# Reading side-chain swaps in a minibinder for a DUF6984 protein

The target is a DUF6984 domain-containing protein from Pseudomonadota.

Target sequence: MSRPLTEAEKGVIRAVAERLPPDRQRQLLVDLERAAARPATSDSARVCFEIAGYERPPYRGQHSFGVEGELLDKDGAKLAFDLFADENDRLLELELIRWGVGDLIDPDWTSLKLYPD

Starting binder sequence: MKVTIRQLTDNVWRVDVEDNGKTYTFIIKMHGGIRQVFKSEDMKKEDARKYGRIAAQALKAAQ

Folding the sequences together gives this model.
């Protein structure tokens, strides 16, 4: 079941778009405007996106937009962020991973650092 | 660059990333919905960031 994107999700996707070449940036921002989110996990460590008006082809893998991120969880643990596209470079998935032990709690998106800057 | 994945348990994998003759080893555990990534203590932060993400992406692609 899909839902609207949160402000944090919109914000990070816009921040990724700012770091892309113009054609890639334009496509990602259009995708964002038409996106709905579907959490792939109950803790939202992985969130998949559906794009209104885009008939996504059968899955053939995914690749990073090439903008990596780091942020802190509520307990101070380090998280890694990545944003993935499908084979047509269309917005597909957001993933958080955690360095070390512990649950995903409540990521502090204001702590986000993106690379390359 | 060569990535080797070995499943240790139902929810734990060892992932080796070989680059320029050096091997970077990670343990990746699925805990609830999140992938937990463990590196060797002596691995530099920059190497961990680069190769840890490569390891996680490779495991994701294999699943």
């Amino acid at each position: 079941m899909s839902r609207p994107l949160t402000e944090a999700e919109k914000g990070v996707i816009r921040a990724v778009a700012e770091r892309l070449p113009p054609d890639r940036q334009r496509q990602l921002l259009v995708d964002l405007e038409r996106a709905a989110a579907r959490p792939a996990t109950s803790d939202s460590a992985r969130v998949c996106f559906e794009i209104a008006g885009y008939e996504r082809p059968p899955y053939r893998g995914q690749h990073s937009f090439g903008v990596e991120g780091e942020l802190l969880d509520k307990d101070g643990a380090k998280l890694a962020f990545d944003l993935f596209a499908d084979e047509n470079d269309r917005l597909l998935e957001l993933e958080l991973i955690r360095w070390g032990v512990g649950d995903l709690i409540d990521p502090d998106w204001t702590s986000l650092k993106l690379y390359p800057d | 660059m060569k990535v080797t994945i070995r499943q240790l348990t139902d929810n734990v994998w060892r992932v080796d990333v070989e680059d320029n003759g050096k091997t970077y080893t990670f343990i990746i555990k699925m805990h609830g919905g999140i992938r937990q990534v463990f590196k060797s203590e002596d691995m530099k932060k920059e190497d961990a960031r680069k190769y840890g993400r490569i390891a996680a992406q490779a495991l994701k692609a294999a699943q």

Every structure and binding outcome here comes from prediction rather than measurement.

## Arginine in place of Phe26

True or false: arginine in place of Phe26 would cost the binder some predicted binding. True, and the loss is large. In the parent, meaning the best design so far, this strand residue rests against the target's Trp99. The variant cannot be placed reliably on the target, perhaps because a flexible, charged side chain is a poor substitute for a nonpolar ring. The starting design remains the parent.

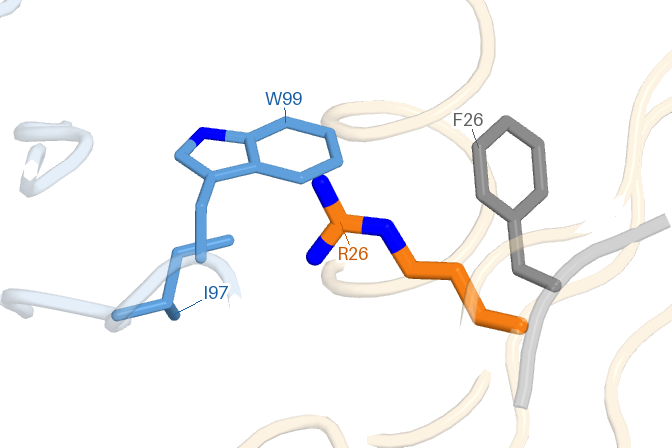
Arginine (orange) in place of Phe26 (gray), laid onto the parent's pose, with target residues Ile97 and Trp99 in blue. In every panel, a dashed line is a polar contact in that particular model; a bond that most other predictions lack is treated as absent in the text.

## Valine in place of Gln36

How does valine in place of the binder's Gln36 alter the interaction? The modelled interaction is greatly diminished. The glutamine touches the target's Val101 and hydrogen-bonds to the backbone of its Gly102. Valine is shorter and has no polar group to make that bond, which may explain why no dependable complex emerges.

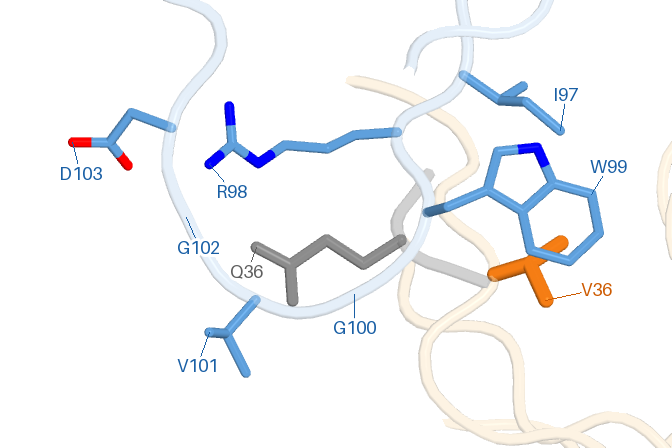
Valine in place of Gln36, overlaid on the parent's pose beside target residues Ile97 through Asp103.

## Leucine in place of Arg49

What does leucine in place of Arg49 do to the binder's predicted affinity? It lowers it. From the binder's helix, the arginine reaches the target's Glu70 and Tyr115. The variant's position is uncertain, but leucine probably lacks the length and positive charge that suit this acidic neighborhood.

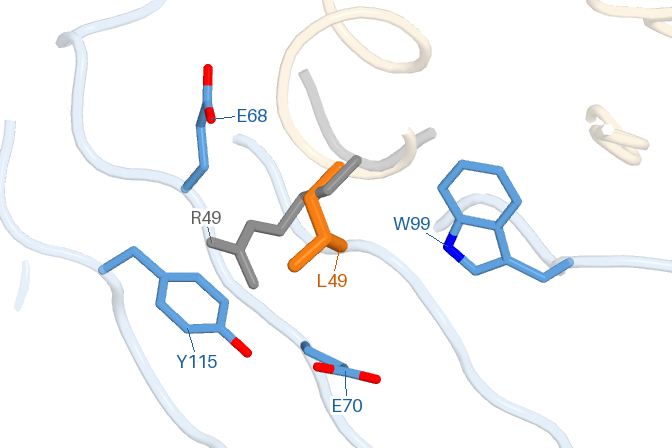
Leucine in place of Arg49, with the target's Glu68, Glu70, Trp99 and Tyr115.

## Leucine in place of Phe38

How does leucine in place of the binder's Phe38 look for binding? Poor: predicted binding deteriorates sharply, with no trustworthy bound arrangement. The parent's ring lies against Gly100 and Val101 in a target loop. Glycine leaves the backbone exposed, and a flat ring may cover that surface better than branched leucine can.

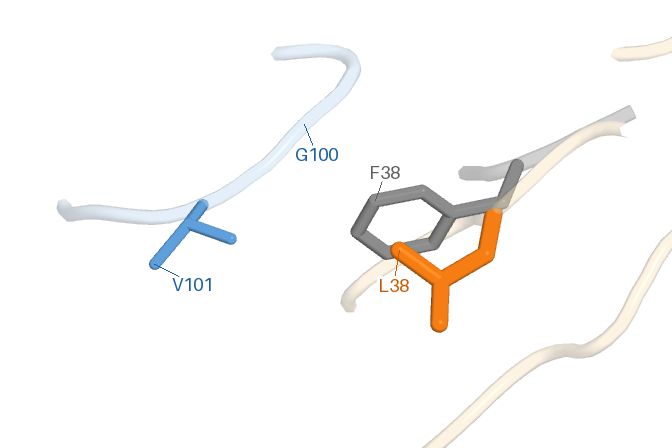
Leucine in place of Phe38, with the target's Gly100 and Val101.

## Asparagine in place of Ile34

Is it true that asparagine in place of the binder's Ile34 would leave binding unaffected? No, binding is predicted to drop steeply. The isoleucine nestles among the target's Ala45, Leu96, Ile97, Arg98 and Leu104. The variant has no clear placement, but a polar amide in this mostly hydrophobic site would presumably give up water without gaining good hydrogen bonds.

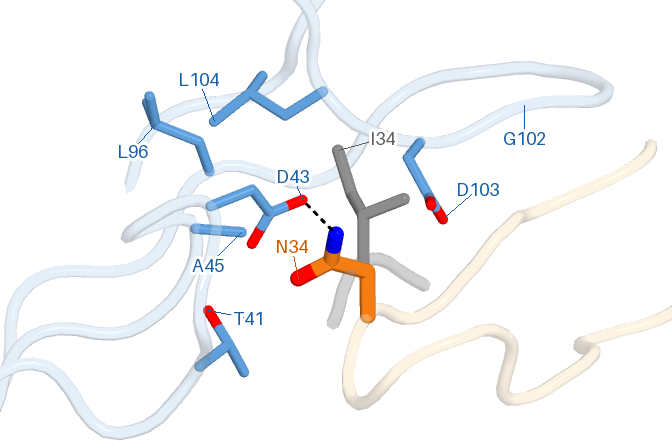
Asparagine in place of Ile34, with target residues including Ala45, Leu96 and Leu104.

## Lysine in place of Gly33

True or false: lysine in place of Gly33 would cost the binder some computed binding. True, much of it is lost. This loop glycine hydrogen-bonds through its backbone to the target's Asp43. Lysine could in principle do the same, so the failure to settle on the target more likely reflects crowding, or a loop shape that needs glycine's flexibility.

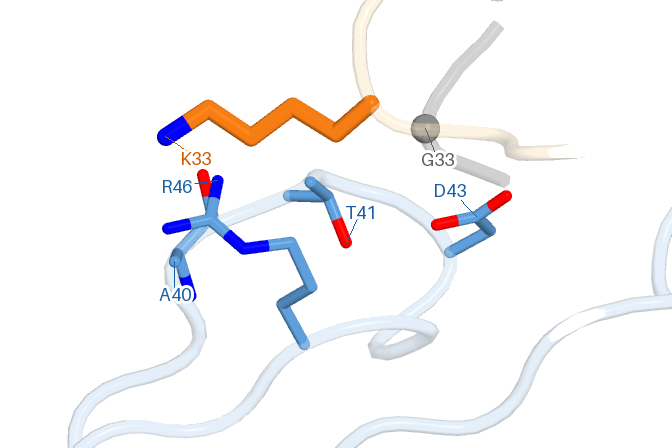
Lysine in place of Gly33, laid onto the parent's pose near the target's Ala40, Thr41, Asp43 and Arg46.

## Glutamate in place of Gln36

In what way does glutamate in place of the binder's Gln36 change the interaction? It is predicted to be far weaker, and its geometry is unresolved. Glutamate has nearly glutamine's shape, but it is negatively charged and cannot donate a hydrogen bond. Taken with the valine result, this suggests that the amide's bond to the backbone of the target's Gly102 matters.

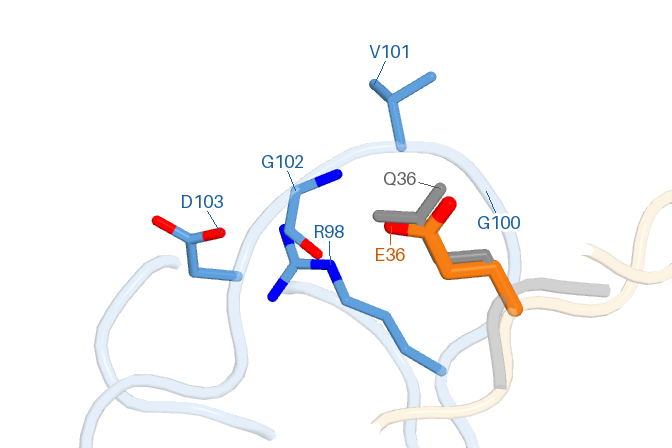
Glutamate in place of Gln36, overlaid on the parent's pose with target residues including Val101, Gly102 and Asp103.

## Leucine in place of Val37

What does leucine in place of Val37 do to the binder's affinity? It raises the predicted affinity substantially, and this variant becomes the parent. Both side chains sit against the target's Ile97 and Trp99, and both backbones hydrogen-bond to the backbone of its Arg98 and Gly100.

Since the partners are the same, the contacts alone do not explain the gain, though the longer leucine may fill the space more snugly. The bond from the binder's Gly33 to the target's Asp43 disappears, so it seems dispensable.

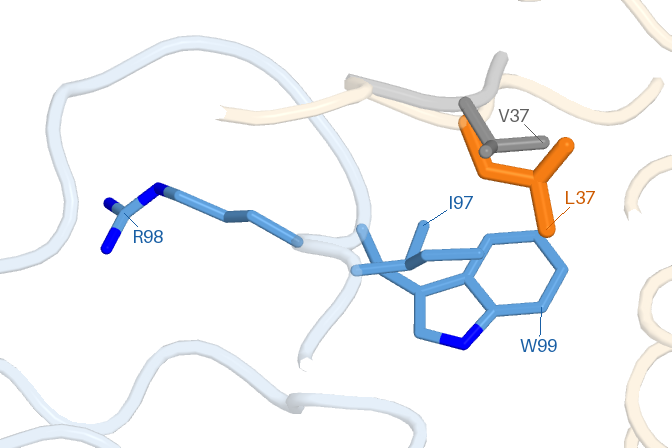
Leucine in place of Val37, with the target's Ile97, Arg98 and Trp99.

## Tyrosine in place of Arg35

How does binding fare with tyrosine in place of the binder's Arg35? Badly: it is predicted to fall far below the new parent's. The arginine forms a salt bridge with the target's Glu95, leans on its Ile97 and pairs backbones with its Arg98. Tyrosine would relieve any repulsion from the target's nearby Arg46, but losing the salt bridge seems to matter more. No reliable complex is available to confirm this.

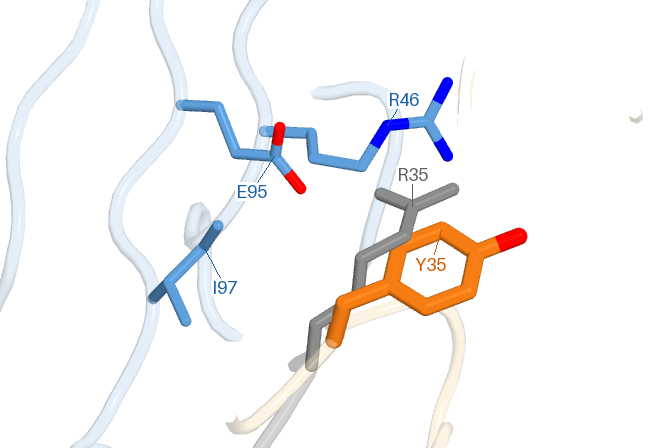
Tyrosine in place of Arg35, laid onto the parent's pose with the target's Arg46, Glu95 and Ile97.

## Glutamate in place of Lys60

Would glutamate in place of the binder's Lys60 leave binding as it is? No, a large drop is expected. This helix lysine lies against the target's Gln62 and Phe84 and forms salt bridges with its Glu93 and Glu95, despite being near its Arg46. Reversing the charge would set acid against acid, a plausible reason why the variant finds no convincing fit.

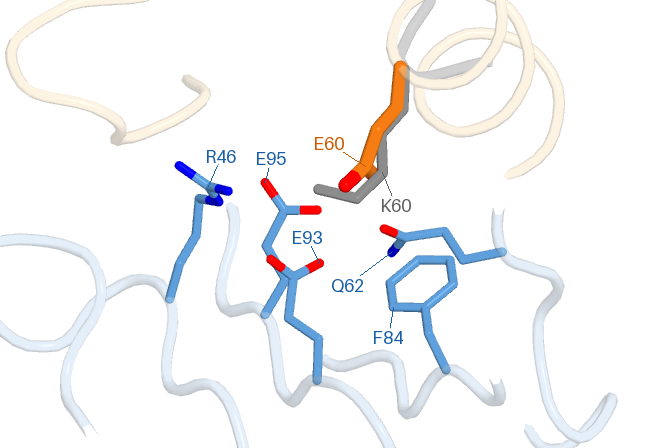
Glutamate in place of Lys60, overlaid on the parent's pose with the target's Arg46, Gln62, Phe84, Glu93 and Glu95.

## Isoleucine in place of Arg49

True or false: isoleucine in place of Arg49 would take away some of the binder's predicted binding. True, and by a wide margin. In the current parent, the arginine makes a salt bridge with the target's Glu70 and touches its Tyr115. Like leucine, isoleucine leaves the bound structure in doubt, strengthening the inference that a long, positive side chain belongs here.

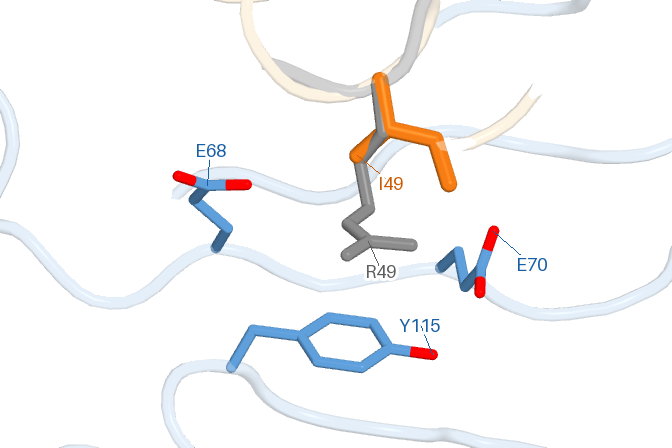
Isoleucine in place of Arg49, laid onto the parent's pose with the target's Glu68, Glu70 and Tyr115.

## Isoleucine in place of Gly33

How does isoleucine in place of the binder's Gly33 alter the interaction? The computed interaction is severely diminished. The glycine now only grazes the target's Thr41, Asp43, Ala45 and Arg46, so there is little direct contact to lose. As with lysine, added bulk or a strained loop may be what prevents a well-defined complex.

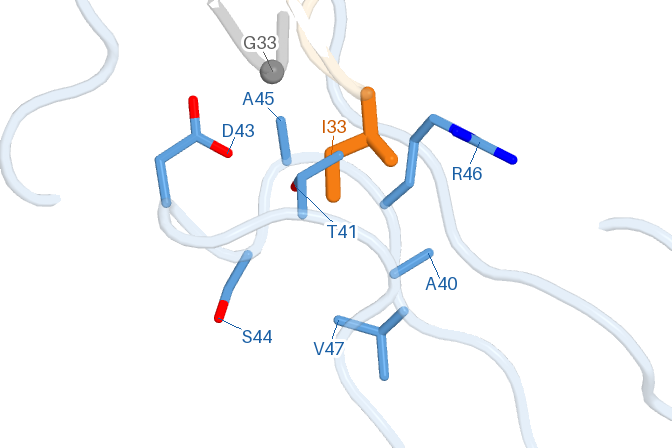
Isoleucine in place of Gly33, overlaid on the parent's pose with target residues including Thr41, Asp43, Ala45 and Arg46.

## Arginine in place of Gln57

What does arginine in place of Gln57 do to the binder's modelled affinity? It raises it, and the swap joins Leu37 in the parent. The glutamine on the binder's helix hydrogen-bonds to the target's Asp82 and touches its Phe84. Arginine gives up the Phe84 contact, forms a salt bridge with Asp82, and both touches and hydrogen-bonds to the target's Ser64. The complementary charge and longer reach probably account for the gain.

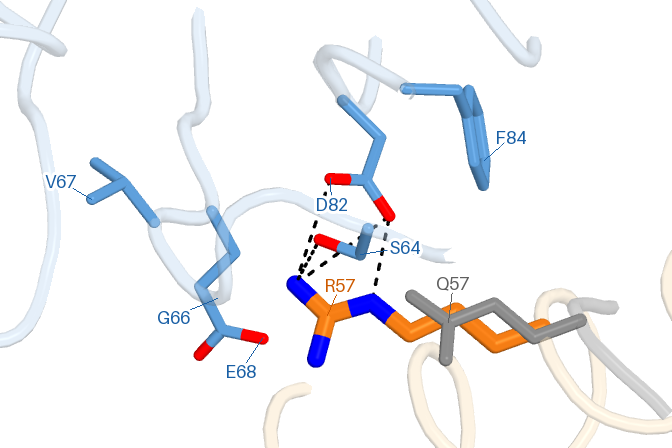
Arginine in place of Gln57, with target residues including Ser64, Asp82 and Phe84.

## Methionine in place of Ala48

How does methionine in place of the binder's Ala48 look for binding? Poor: predicted binding deteriorates greatly. Either helix residue contacts the target's Trp99, but in the variant the binder's Ile34 no longer meets the target's Leu96. The larger side chain may push the binder slightly out of position, whereas alanine lets the helix sit close to the tryptophan.

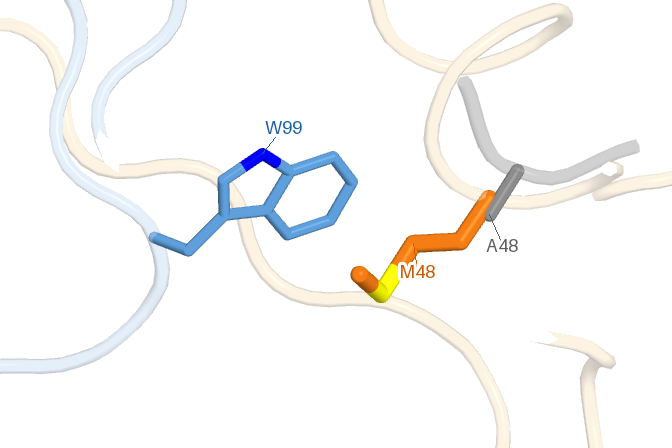
Methionine in place of Ala48, with the target's Trp99.

## Methionine in place of Arg53

Is it true that methionine in place of the binder's Arg53 would leave binding unaffected? No, binding is predicted to rise, and the swap is carried forward with Leu37 and Arg57.

In the starting design, Arg53 has a salt bridge to the target's Glu68 and hydrogen bonds to the backbone of its Gly69 and Phe81. In the parent of this variant, it merely rests against Glu68. Methionine keeps that contact and adds one with the target's Asp82. A partly buried charge without a bonding partner is costly, so a flexible, neutral side chain may suit the space better.

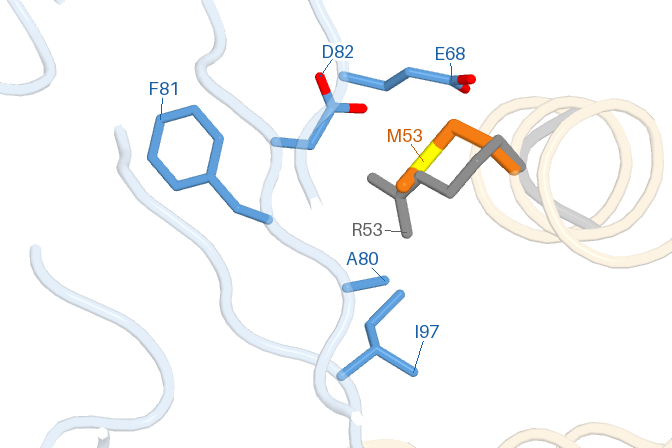
Methionine in place of Arg53, with the target's Glu68, Ala80, Phe81, Asp82 and Ile97.

## Tyrosine in place of Phe26

True or false: tyrosine in place of Phe26 would cost the binder some expected binding. True, the cost is heavy. Tyrosine adds only a hydroxyl to the ring that meets the target's Trp99, yet the variant has no reliable bound position. Together with the arginine result, this suggests a snug site that tolerates little extra length or polarity.

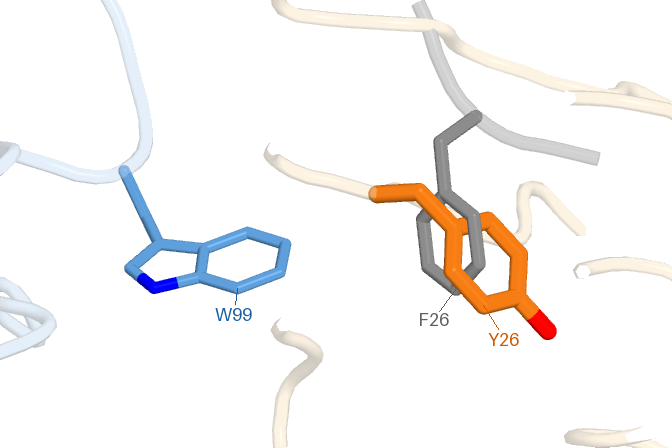
Tyrosine in place of Phe26, with the target's Trp99.

## Aspartate in place of Met53

How does aspartate in place of the binder's Met53 change the interaction? The predicted interaction is far weaker. Methionine lies against the target's Glu68 and Asp82, both acidic. The variant's placement is doubtful, but aspartate would likely repel them while filling less of the space.

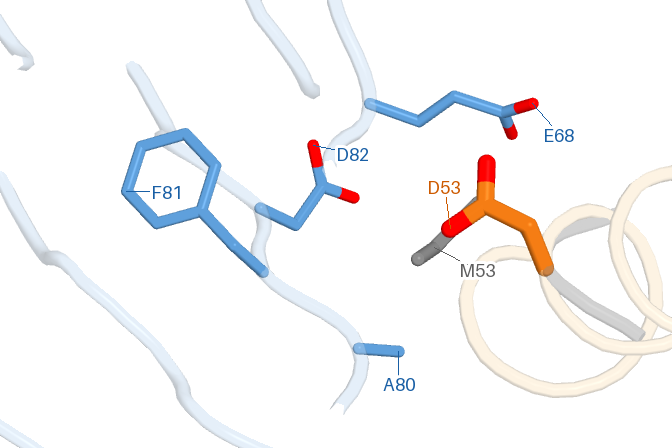
Aspartate in place of Met53, laid onto the parent's pose with the target's Glu68, Ala80, Phe81 and Asp82.

## Isoleucine in place of Lys60

What does isoleucine in place of Lys60 do to the binder's computed affinity? It lowers it sharply, leaving no credible complex. Isoleucine might suit the target's Phe84, but it cannot replace lysine's salt bridges to the target's Glu93 and Glu95. With both neutral and acidic swaps faring badly, the positive charge appears important.

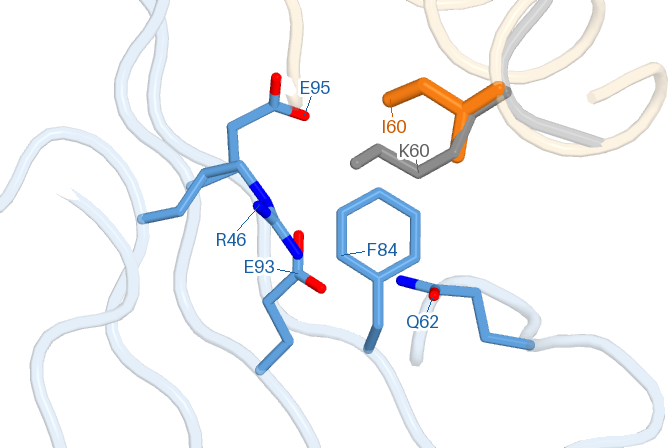
Isoleucine in place of Lys60, overlaid on the parent's pose with the target's Arg46, Gln62, Phe84, Glu93 and Glu95.

## The design with Leu37, Met53 and Arg57

The best design overall has leucine in place of Val37, methionine in place of Arg53 and arginine in place of Gln57. It is predicted to bind far better than the starting design, and its interface is modelled with confidence.

Its sequence: MKVTIRQLTDNVWRVDVEDNGKTYTFIIKMHGGIRQLFKSEDMKKEDARKYGMIAARALKAAQ

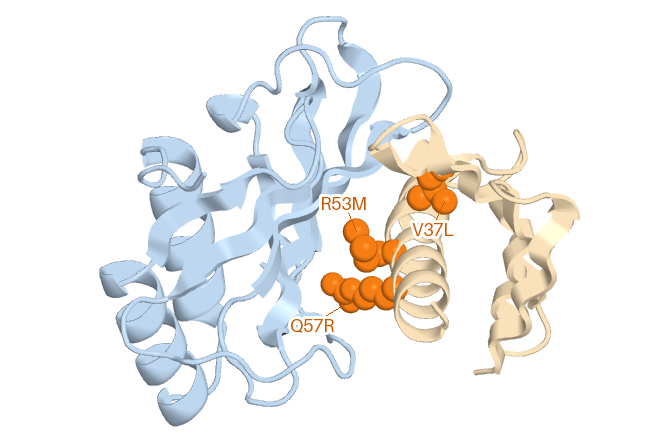
The whole complex, with the target pale blue, the binder pale orange and the binder's changed side chains, Leu37, Met53 and Arg57, as orange spheres.

## What this target wants from a binder

The predictions favor a binder strand that pairs its backbone with the target's Arg98 and Gly100. Along that strand, they prefer hydrophobic Ile34, positive Arg35 facing the target's Glu95, the amide of Gln36, leucine over valine at position 37, and aromatic Phe38. Around the target's Trp99, the binder does best with Leu37 joined by the plain ring of Phe26 and the small Ala48.

On the binder's helix, the predictions favor long, positive side chains where they can form salt bridges: Arg49 with the target's Glu68 and Glu70, Arg57 with its Asp82, and Lys60 with its Glu93 and Glu95. At binder position 53, where arginine no longer makes such a bridge, neutral methionine is preferred.

They argue against bulk at binder positions 33 and 48, polar groups at 26 and 34, acids at 36, 53 and 60, and removing the charge at 35, 49 or 60. Even conservative swaps deserve caution, since tyrosine at 26 and leucine at 38 each bring a large loss of predicted binding.